Student: The target is a type II toxin-antitoxin system RelE/ParE family toxin from Gemmatimonadota.

Its sequence: MRVRVAFTEAAQEERREAVRFYRAANAEAARSFSREFKHELALLKARPELGTQYLEGTRRKVFPYFTYSVVYTLEENLITVHAVPHHSRDPEYWLDRIRHRRGG

The starting minibinder: MSDLEKLKRFVRRNLSPSQRREFERLVEENKDKSEAEQYHAYINFLAEVLKKKGYRKEVVGDVPGKGLVFKDKEGEASYISLSDANSSIFSQ

The predicted pose of the binder on its target:
Amino acid sequence: MRVRVAFTEAAQEERREAVRFYRAANAEAARSFSREFKHELALLKARPELGTQYLEGTRRKVFPYFTYSVVYTLEENLITVHAVPHHSRDPEYWLDRIRHRRGG
Amino acid sequence: MSDLEKLKRFVRRNLSPSQRREFERLVEENKDKSEAEQYHAYINFLAEVLKKKGYRKEVVGDVPGKGLVFKDKEGEASYISLSDANSSIFSQ
Repeated sequence: MRVRVAFTEAAQEERREAVRFYRAANAEAARSFSREFKHELALLKARPELGTQYLEGTRRKVFPYFTYSVVYTLEENLITVHAVPHHSRDPEYWLDRIRHRRGG
Repeated sequence: MSDLEKLKRFVRRNLSPSQRREFERLVEENKDKSEAEQYHAYINFLAEVLKKKGYRKEVVGDVPGKGLVFKDKEGEASYISLSDANSSIFSQ
């Protein structure tokens, strides 16, 4: 049984926004960001616990060459990405995505 | 030319004579470190020089051997190529 990765709608939009941001600067930068994103997901699929424990039972994996992170939860063999935050944002802006989901 | 040599050439082009002397001391101090350690040291040096000159953009991406991505306070992206012969970071 293999680890799967799913994105919430909000996280998927943030990923697309990040790609658009880098593409507006330079096409190669956008390709480099996308390659790093895919690499980071592959690392997490191989070792889901690589992200450090973070807020509200999530884990966070920081990107080495871009100022973004992925915030995710792990249940059995499913990684769910809830946010793709840029470092300059309020570190807690996504918490309602978790609290609403759990409390909902 | 290696990614490290491209970076050093780019940094040198953007420095005053006094900053250049400071940078060459940094290069000498780091010459025996790994390429990755040297690369990051020289990026950090450049970032500090830009801050002293009043550059108000944040470095938000590093495309090794190619260029740097910046973000301004309005959230707009820009890119500076390491190969730009006349690169002035303030000319954007």

Tutor: All the structures and binding outcomes here are computed predictions, and none has been measured.

Student: Could leucine in place of the binder's Tyr79, which rests against target Ala25 and Asn26, give a tighter hold?

Tutor: No, the predicted hold is looser, so the starting design remains our baseline. The variant has no reliable placement on the target. Perhaps leucine cannot cover that patch as the broad ring does.

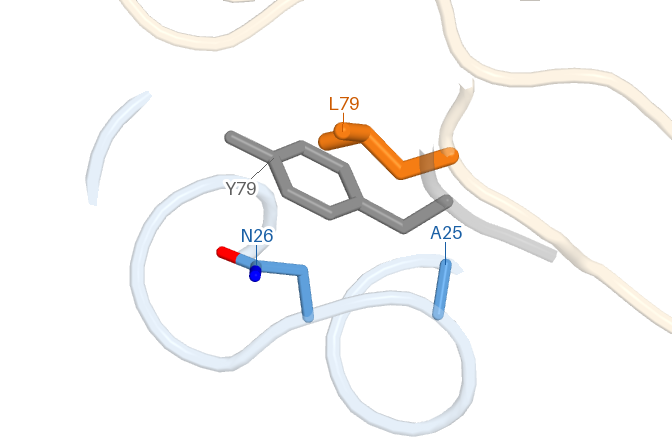
Leucine in place of Tyr79 near target Ala25 and Asn26, with the old side chain gray, the new one orange and target residues blue. Dashes in these pictures mark polar contacts in a single prediction; the description keeps to bonds found in a majority of the models.

Student: The binder's Asp62 makes a backbone-to-backbone hydrogen bond with target Tyr65. Is serine in its place better, worse or a tie?

Tutor: Better, as predicted binding goes, and it joins the baseline. The backbone bond persists, and neighbouring Val63 now also touches target Glu28. Shedding a negative charge near that glutamate may help the strand settle.

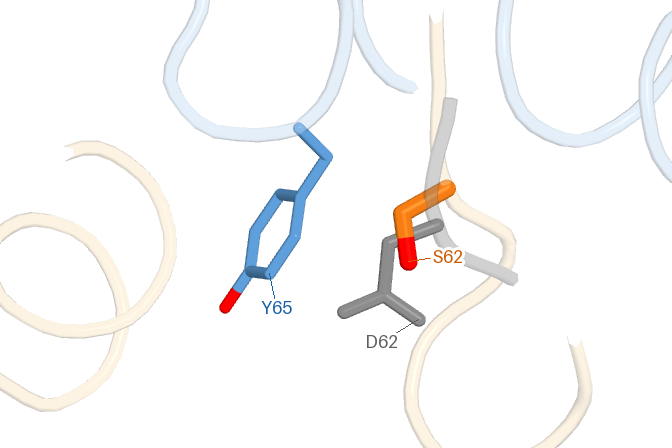
Serine in place of Asp62, with target Tyr65.

Student: With histidine in place of Tyr39, which leans on target Tyr65 from the third helix, does the binder attach better?

Tutor: Yes, it is predicted to attach better, and His39 is carried forward. It still meets Tyr65, so the contacts alone don't explain the gain. The smaller ring may fit more comfortably.

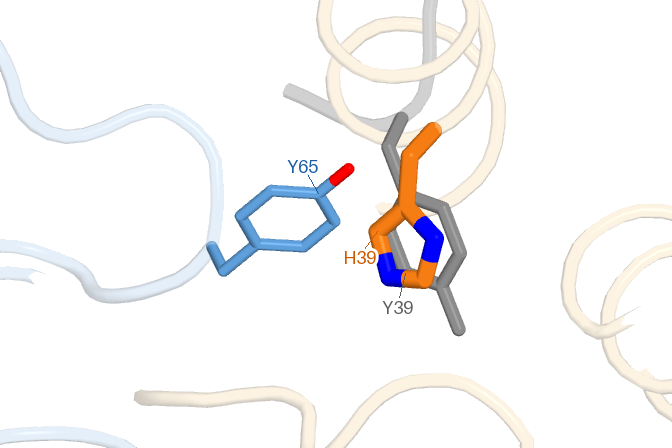
Histidine in place of Tyr39, with target Tyr65.

Student: In the binder's first strand, Val60 touches target Phe21, and its backbone hydrogen-bonds to target Tyr22 and Thr67. Is lysine in its place a gain or a loss?

Tutor: A large predicted loss, so valine stays. Lysine keeps those contacts and adds packing and a hydrogen bond with target His86, while binder Val69 picks up Phe21. Confining a long, charged side chain here probably costs more than the new contacts repay.

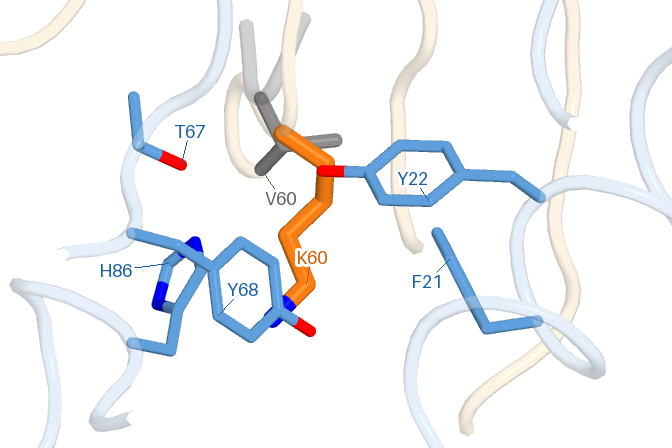
Lysine in place of Val60, among target Phe21, Tyr22, Thr67, Tyr68 and His86.

Student: What happens to binding with aspartate in place of Arg9, isoleucine in place of Leu50 and alanine in place of Tyr55? The first two sit in binder helices and the third in a loop, none in steady contact with the target.

Tutor: Modelled binding strengthens, and all three enter the baseline. The new residues make no steady target contact either, and binder Ala36 loses touch with target Pro64 and Tyr65. That doesn't account for the improvement, and no single swap can take the credit.

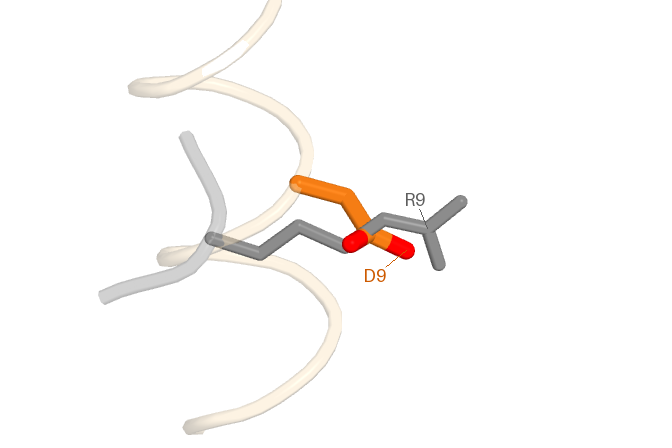
Aspartate in place of Arg9, with no target residue close enough to draw.

Student: Could glutamate in place of Gln19, off the interface in the binder's second helix, tighten the hold?

Tutor: No, the computed hold stays similar, and the baseline keeps glutamine. Glutamate finds no lasting partner on the target, which is probably why its charge matters little.

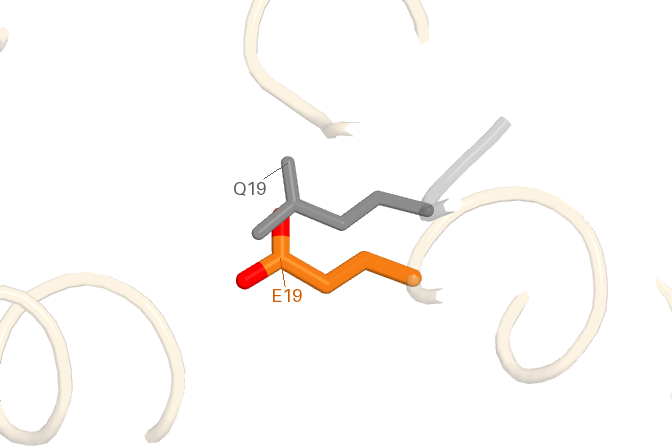
Glutamate in place of Gln19, with no target residue nearby.

Student: This round combines that swap with arginine in place of Lys53 in the binder's third helix and lysine in place of Glu76 in its third strand. None of the old residues steadily touches the target. Better, worse or tie?

Tutor: A predicted tie, so none is kept. All three replacements remain off the interface.

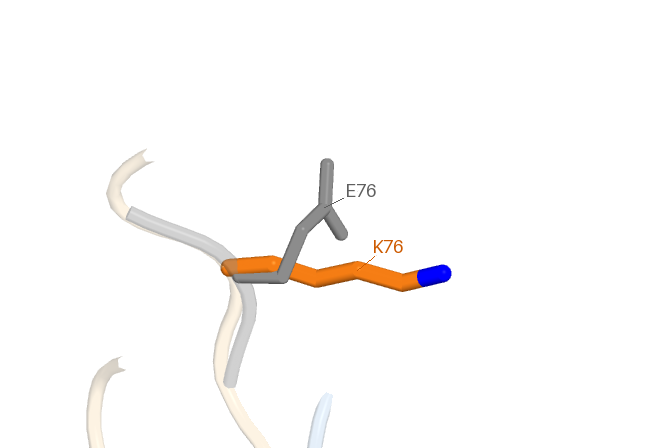
Lysine in place of Glu76, with no target residue in drawing range.

Student: Does the binder attach better with arginine in place of Val60, tyrosine in place of its loop residue Pro64 and isoleucine in place of Val69? The originals lie against target Phe21, Tyr65 and Tyr22, respectively.

Tutor: No, it is expected to attach far less well, and the baseline stands. Each position keeps that partner. Arg60 also presses on target Tyr22 and His86, hydrogen-bonding to the latter, and Ile69 reaches target Ala29. Elsewhere, binder Glu58 replaces Lys71 in bonding to target Ser88, while binder Val63 and Tyr79 lose target Ser32 and Ala25, respectively. The added bulk may shift the sheet, though the blame can't be divided.

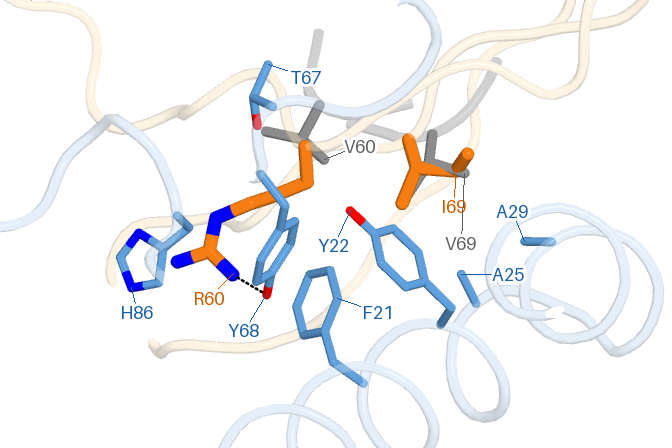
Arginine in place of Val60 and isoleucine in place of Val69, near target Phe21, Tyr22, Ala29 and His86.

Student: Take lysine in place of Glu58, aspartate in place of Gly61 and tyrosine in place of Lys71. Glu58 grazes target His86 and Ser88, and Gly61 skims target Tyr22, Tyr65 and Phe66. Lys71 lies on target Phe21 and bonds to Ser88. Gain or loss?

Tutor: A heavy predicted loss, and all are dropped. No dependable bound arrangement emerges, so the new contacts are unknown. Aspartate might crowd the aromatic residues beside the glycine, but either other swap could be responsible.

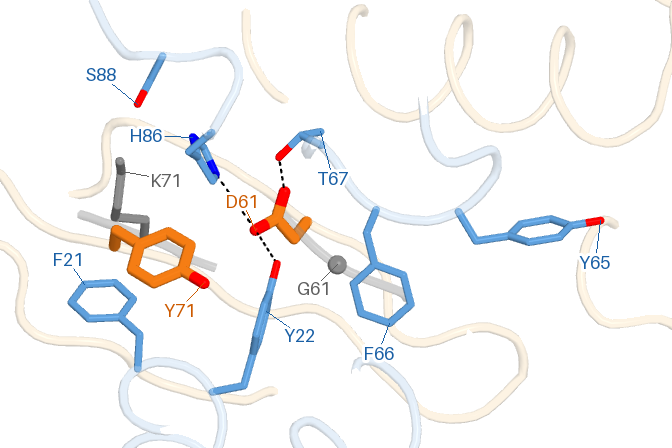
Aspartate in place of Gly61 and tyrosine in place of Lys71, near target Phe21, Tyr22, Tyr65, Phe66 and Ser88.

Student: What does arginine in place of the binder's Lys53, which has no steady target partner, do on its own?

Tutor: Nothing notable; predicted binding holds steady and lysine stays. Arginine preserves the charge and likewise sits outside the interface.

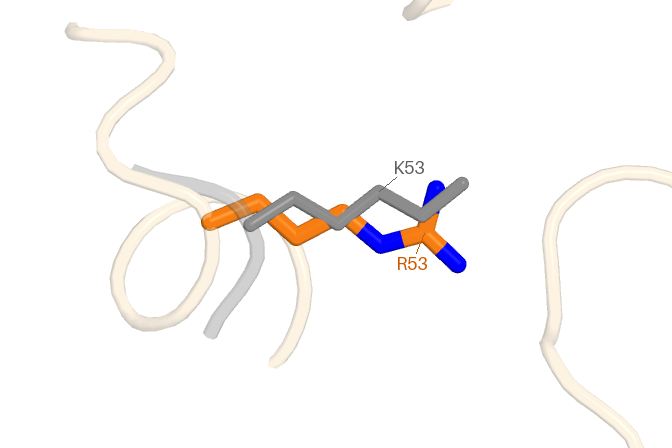
Arginine in place of Lys53, with no target residue nearby.

Student: Could tryptophan in place of the binder's His39, against target Tyr65, give a tighter hold?

Tutor: No, the modelled hold is far looser, so histidine remains. Tryptophan still touches Tyr65. With histidine ahead of tyrosine and tryptophan well behind histidine, the site seems to prefer a small ring.

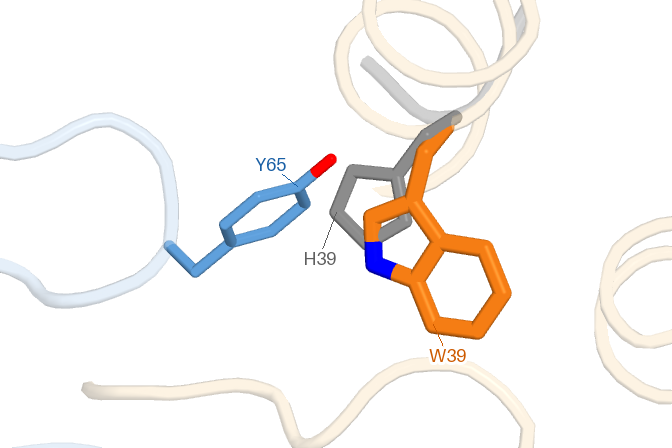
Tryptophan in place of His39, with target Tyr65.

Student: How would you tag tyrosine in place of Val60, arginine in place of Gly61 and histidine in place of Lys66: better, worse or tie? Val60 meets target Phe21, Gly61 brushes the nearby aromatics, and Lys66 forms a salt bridge with target Glu28.

Tutor: Far worse in the prediction, leaving the baseline unchanged. The binder's position is too uncertain to read contacts from. Crowding along the first strand and loss of the salt bridge are both plausible causes.

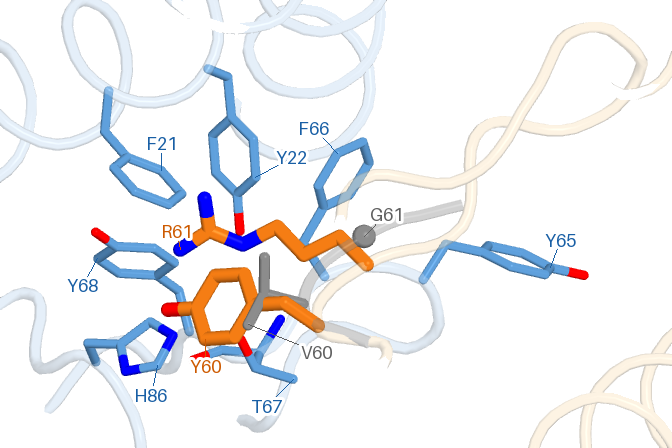
Tyrosine in place of Val60 and arginine in place of Gly61, laid onto the earlier design's pose near target Phe21, Tyr22, Tyr65 and Phe66.

Student: Does the binder attach better with methionine in place of Ser78, a third-strand residue that only just reaches target Ala25?

Tutor: No, it is predicted to attach about as before, and serine stays. Methionine also merely grazes Ala25, so its extra length apparently buries little.

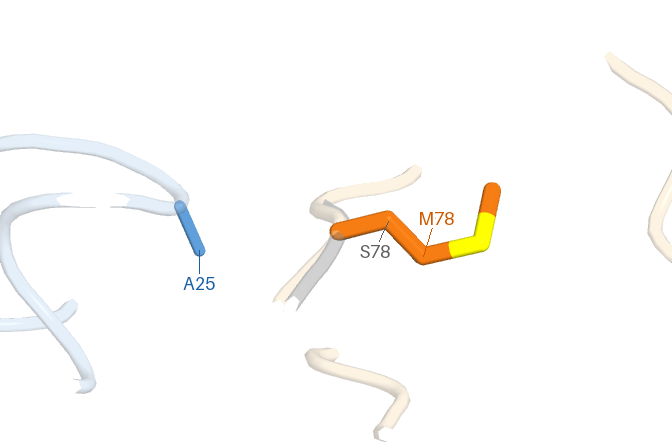
Methionine in place of Ser78, with target Ala25.

Student: The binder's Val63 nestles against Glu28, Ala29 and Ser32 on a target helix. Is alanine in its place a gain or a loss?

Tutor: A predicted loss, so valine is retained. Alanine loses Ala29 and scarcely reaches the other two. Valine's branches probably fill space that a lone methyl group leaves empty.

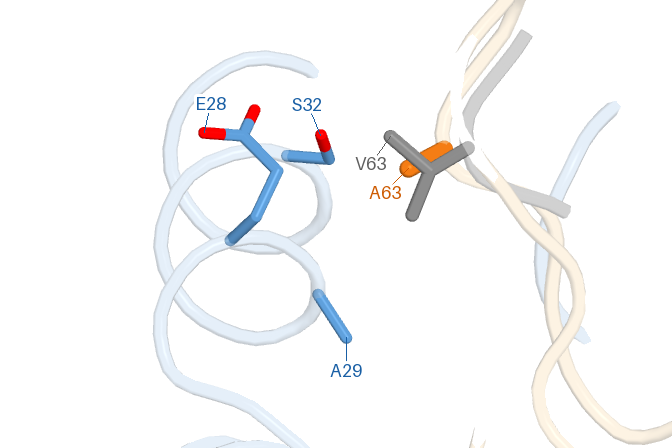
Alanine in place of Val63, with target Glu28, Ala29 and Ser32.

Student: What do proline in place of Glu58, aspartate in place of Ser62 and proline in place of Val69 do to binding? Glu58 skims target His86 and Ser88, Ser62 pairs with the backbone of target Tyr65, and Val69 touches target Tyr22.

Tutor: They sharply weaken computed binding, with no trustworthy placement, and none is kept. Proline lacks a backbone amide hydrogen and may disrupt both strands. Aspartate also undoes an earlier gain, but this round can't separate the effects.

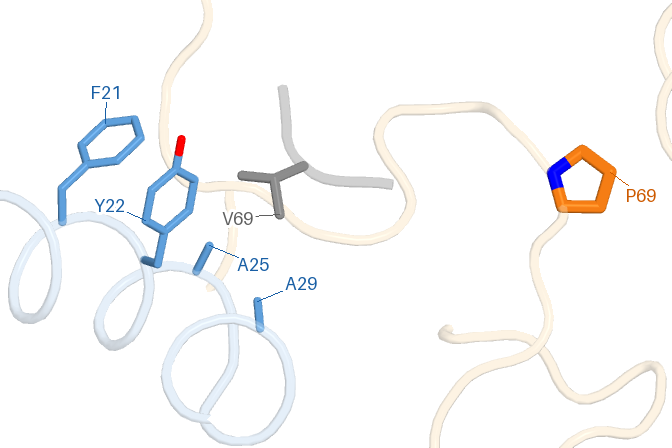
Proline in place of Val69, laid onto the earlier design's pose near target Phe21, Tyr22, Ala25 and Ala29.

Student: Could tyrosine in place of Val60 alone tighten the hold? The valine rests on target Phe21, with backbone bonds to target Tyr22 and Thr67.

Tutor: No, the predicted hold is much looser, and valine stays. Tyrosine keeps those contacts, adds packing against target Tyr22, Tyr68 and His86, and hydrogen-bonds to His86. Binder Ala36 regains target Pro64, but Lys71 loses its bond to target Ser88 and Tyr79 leaves target Ala25. Since both lysine and uncharged tyrosine fare badly, size or the loss of valine's strand-favoring shape seems a likelier cause than charge alone.

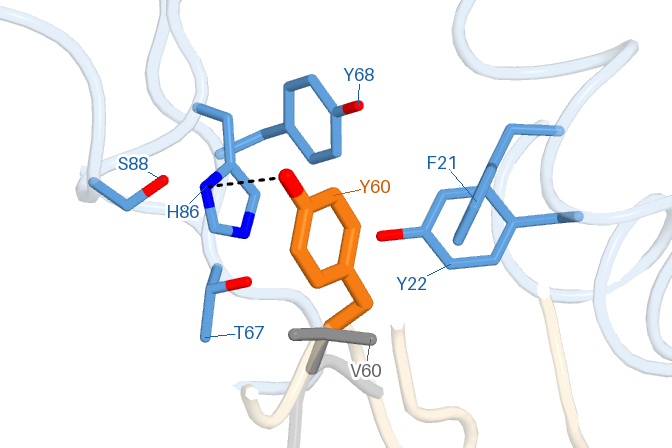
Tyrosine in place of Val60, among target Phe21, Tyr22, Thr67, Tyr68, His86 and Ser88.

Student: Which design comes out best overall?

Tutor: The baseline from the fifth round, carrying Asp9, His39, Ile50, Ala55 and Ser62. It is predicted to bind far better than the start.

Its sequence: MSDLEKLKDFVRRNLSPSQRREFERLVEENKDKSEAEQHHAYINFLAEVIKKKGARKEVVGSVPGKGLVFKDKEGEASYISLSDANSSIFSQ

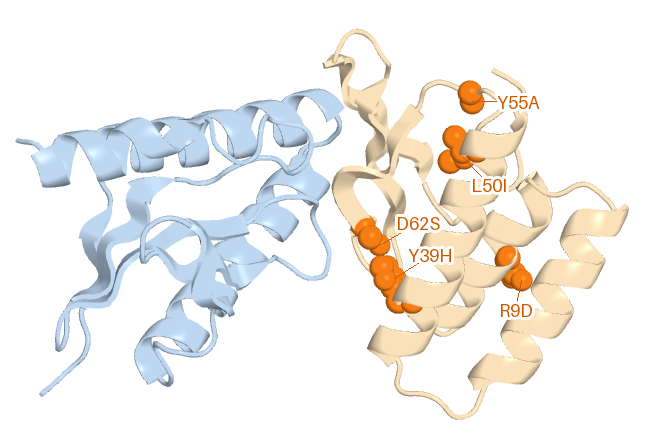
The final complex, with the target pale blue, the binder pale orange and side chains that differ from the start as orange spheres.

Student: What does this target want from a binder?

Tutor: The predictions favor a strand that pairs with the backbone of target Thr67 and Tyr65, using compact valine at binder position 60 and serine rather than aspartate at 62. They also favor valine at 63 against the target helix, a small ring at 39 beside target Tyr65, and tyrosine over leucine at 79, covering target Ala25 and Asn26.

Other modelled contacts lack a swap that tests them alone. Binder Lys66 forms a salt bridge with target Glu28, Lys71 bonds to target Ser88, and His40 bonds to the backbone of target Pro64. The binder's nonpolar Pro64, Val69 and Ala77 cover target Tyr65, Tyr22 and Phe21, respectively.

The predictions disfavor bulk at binder positions 39 and 60, even where it adds contacts, and trimming Val63. Less certainly, they warn against prolines in the strands and larger, charged residues in place of Gly61.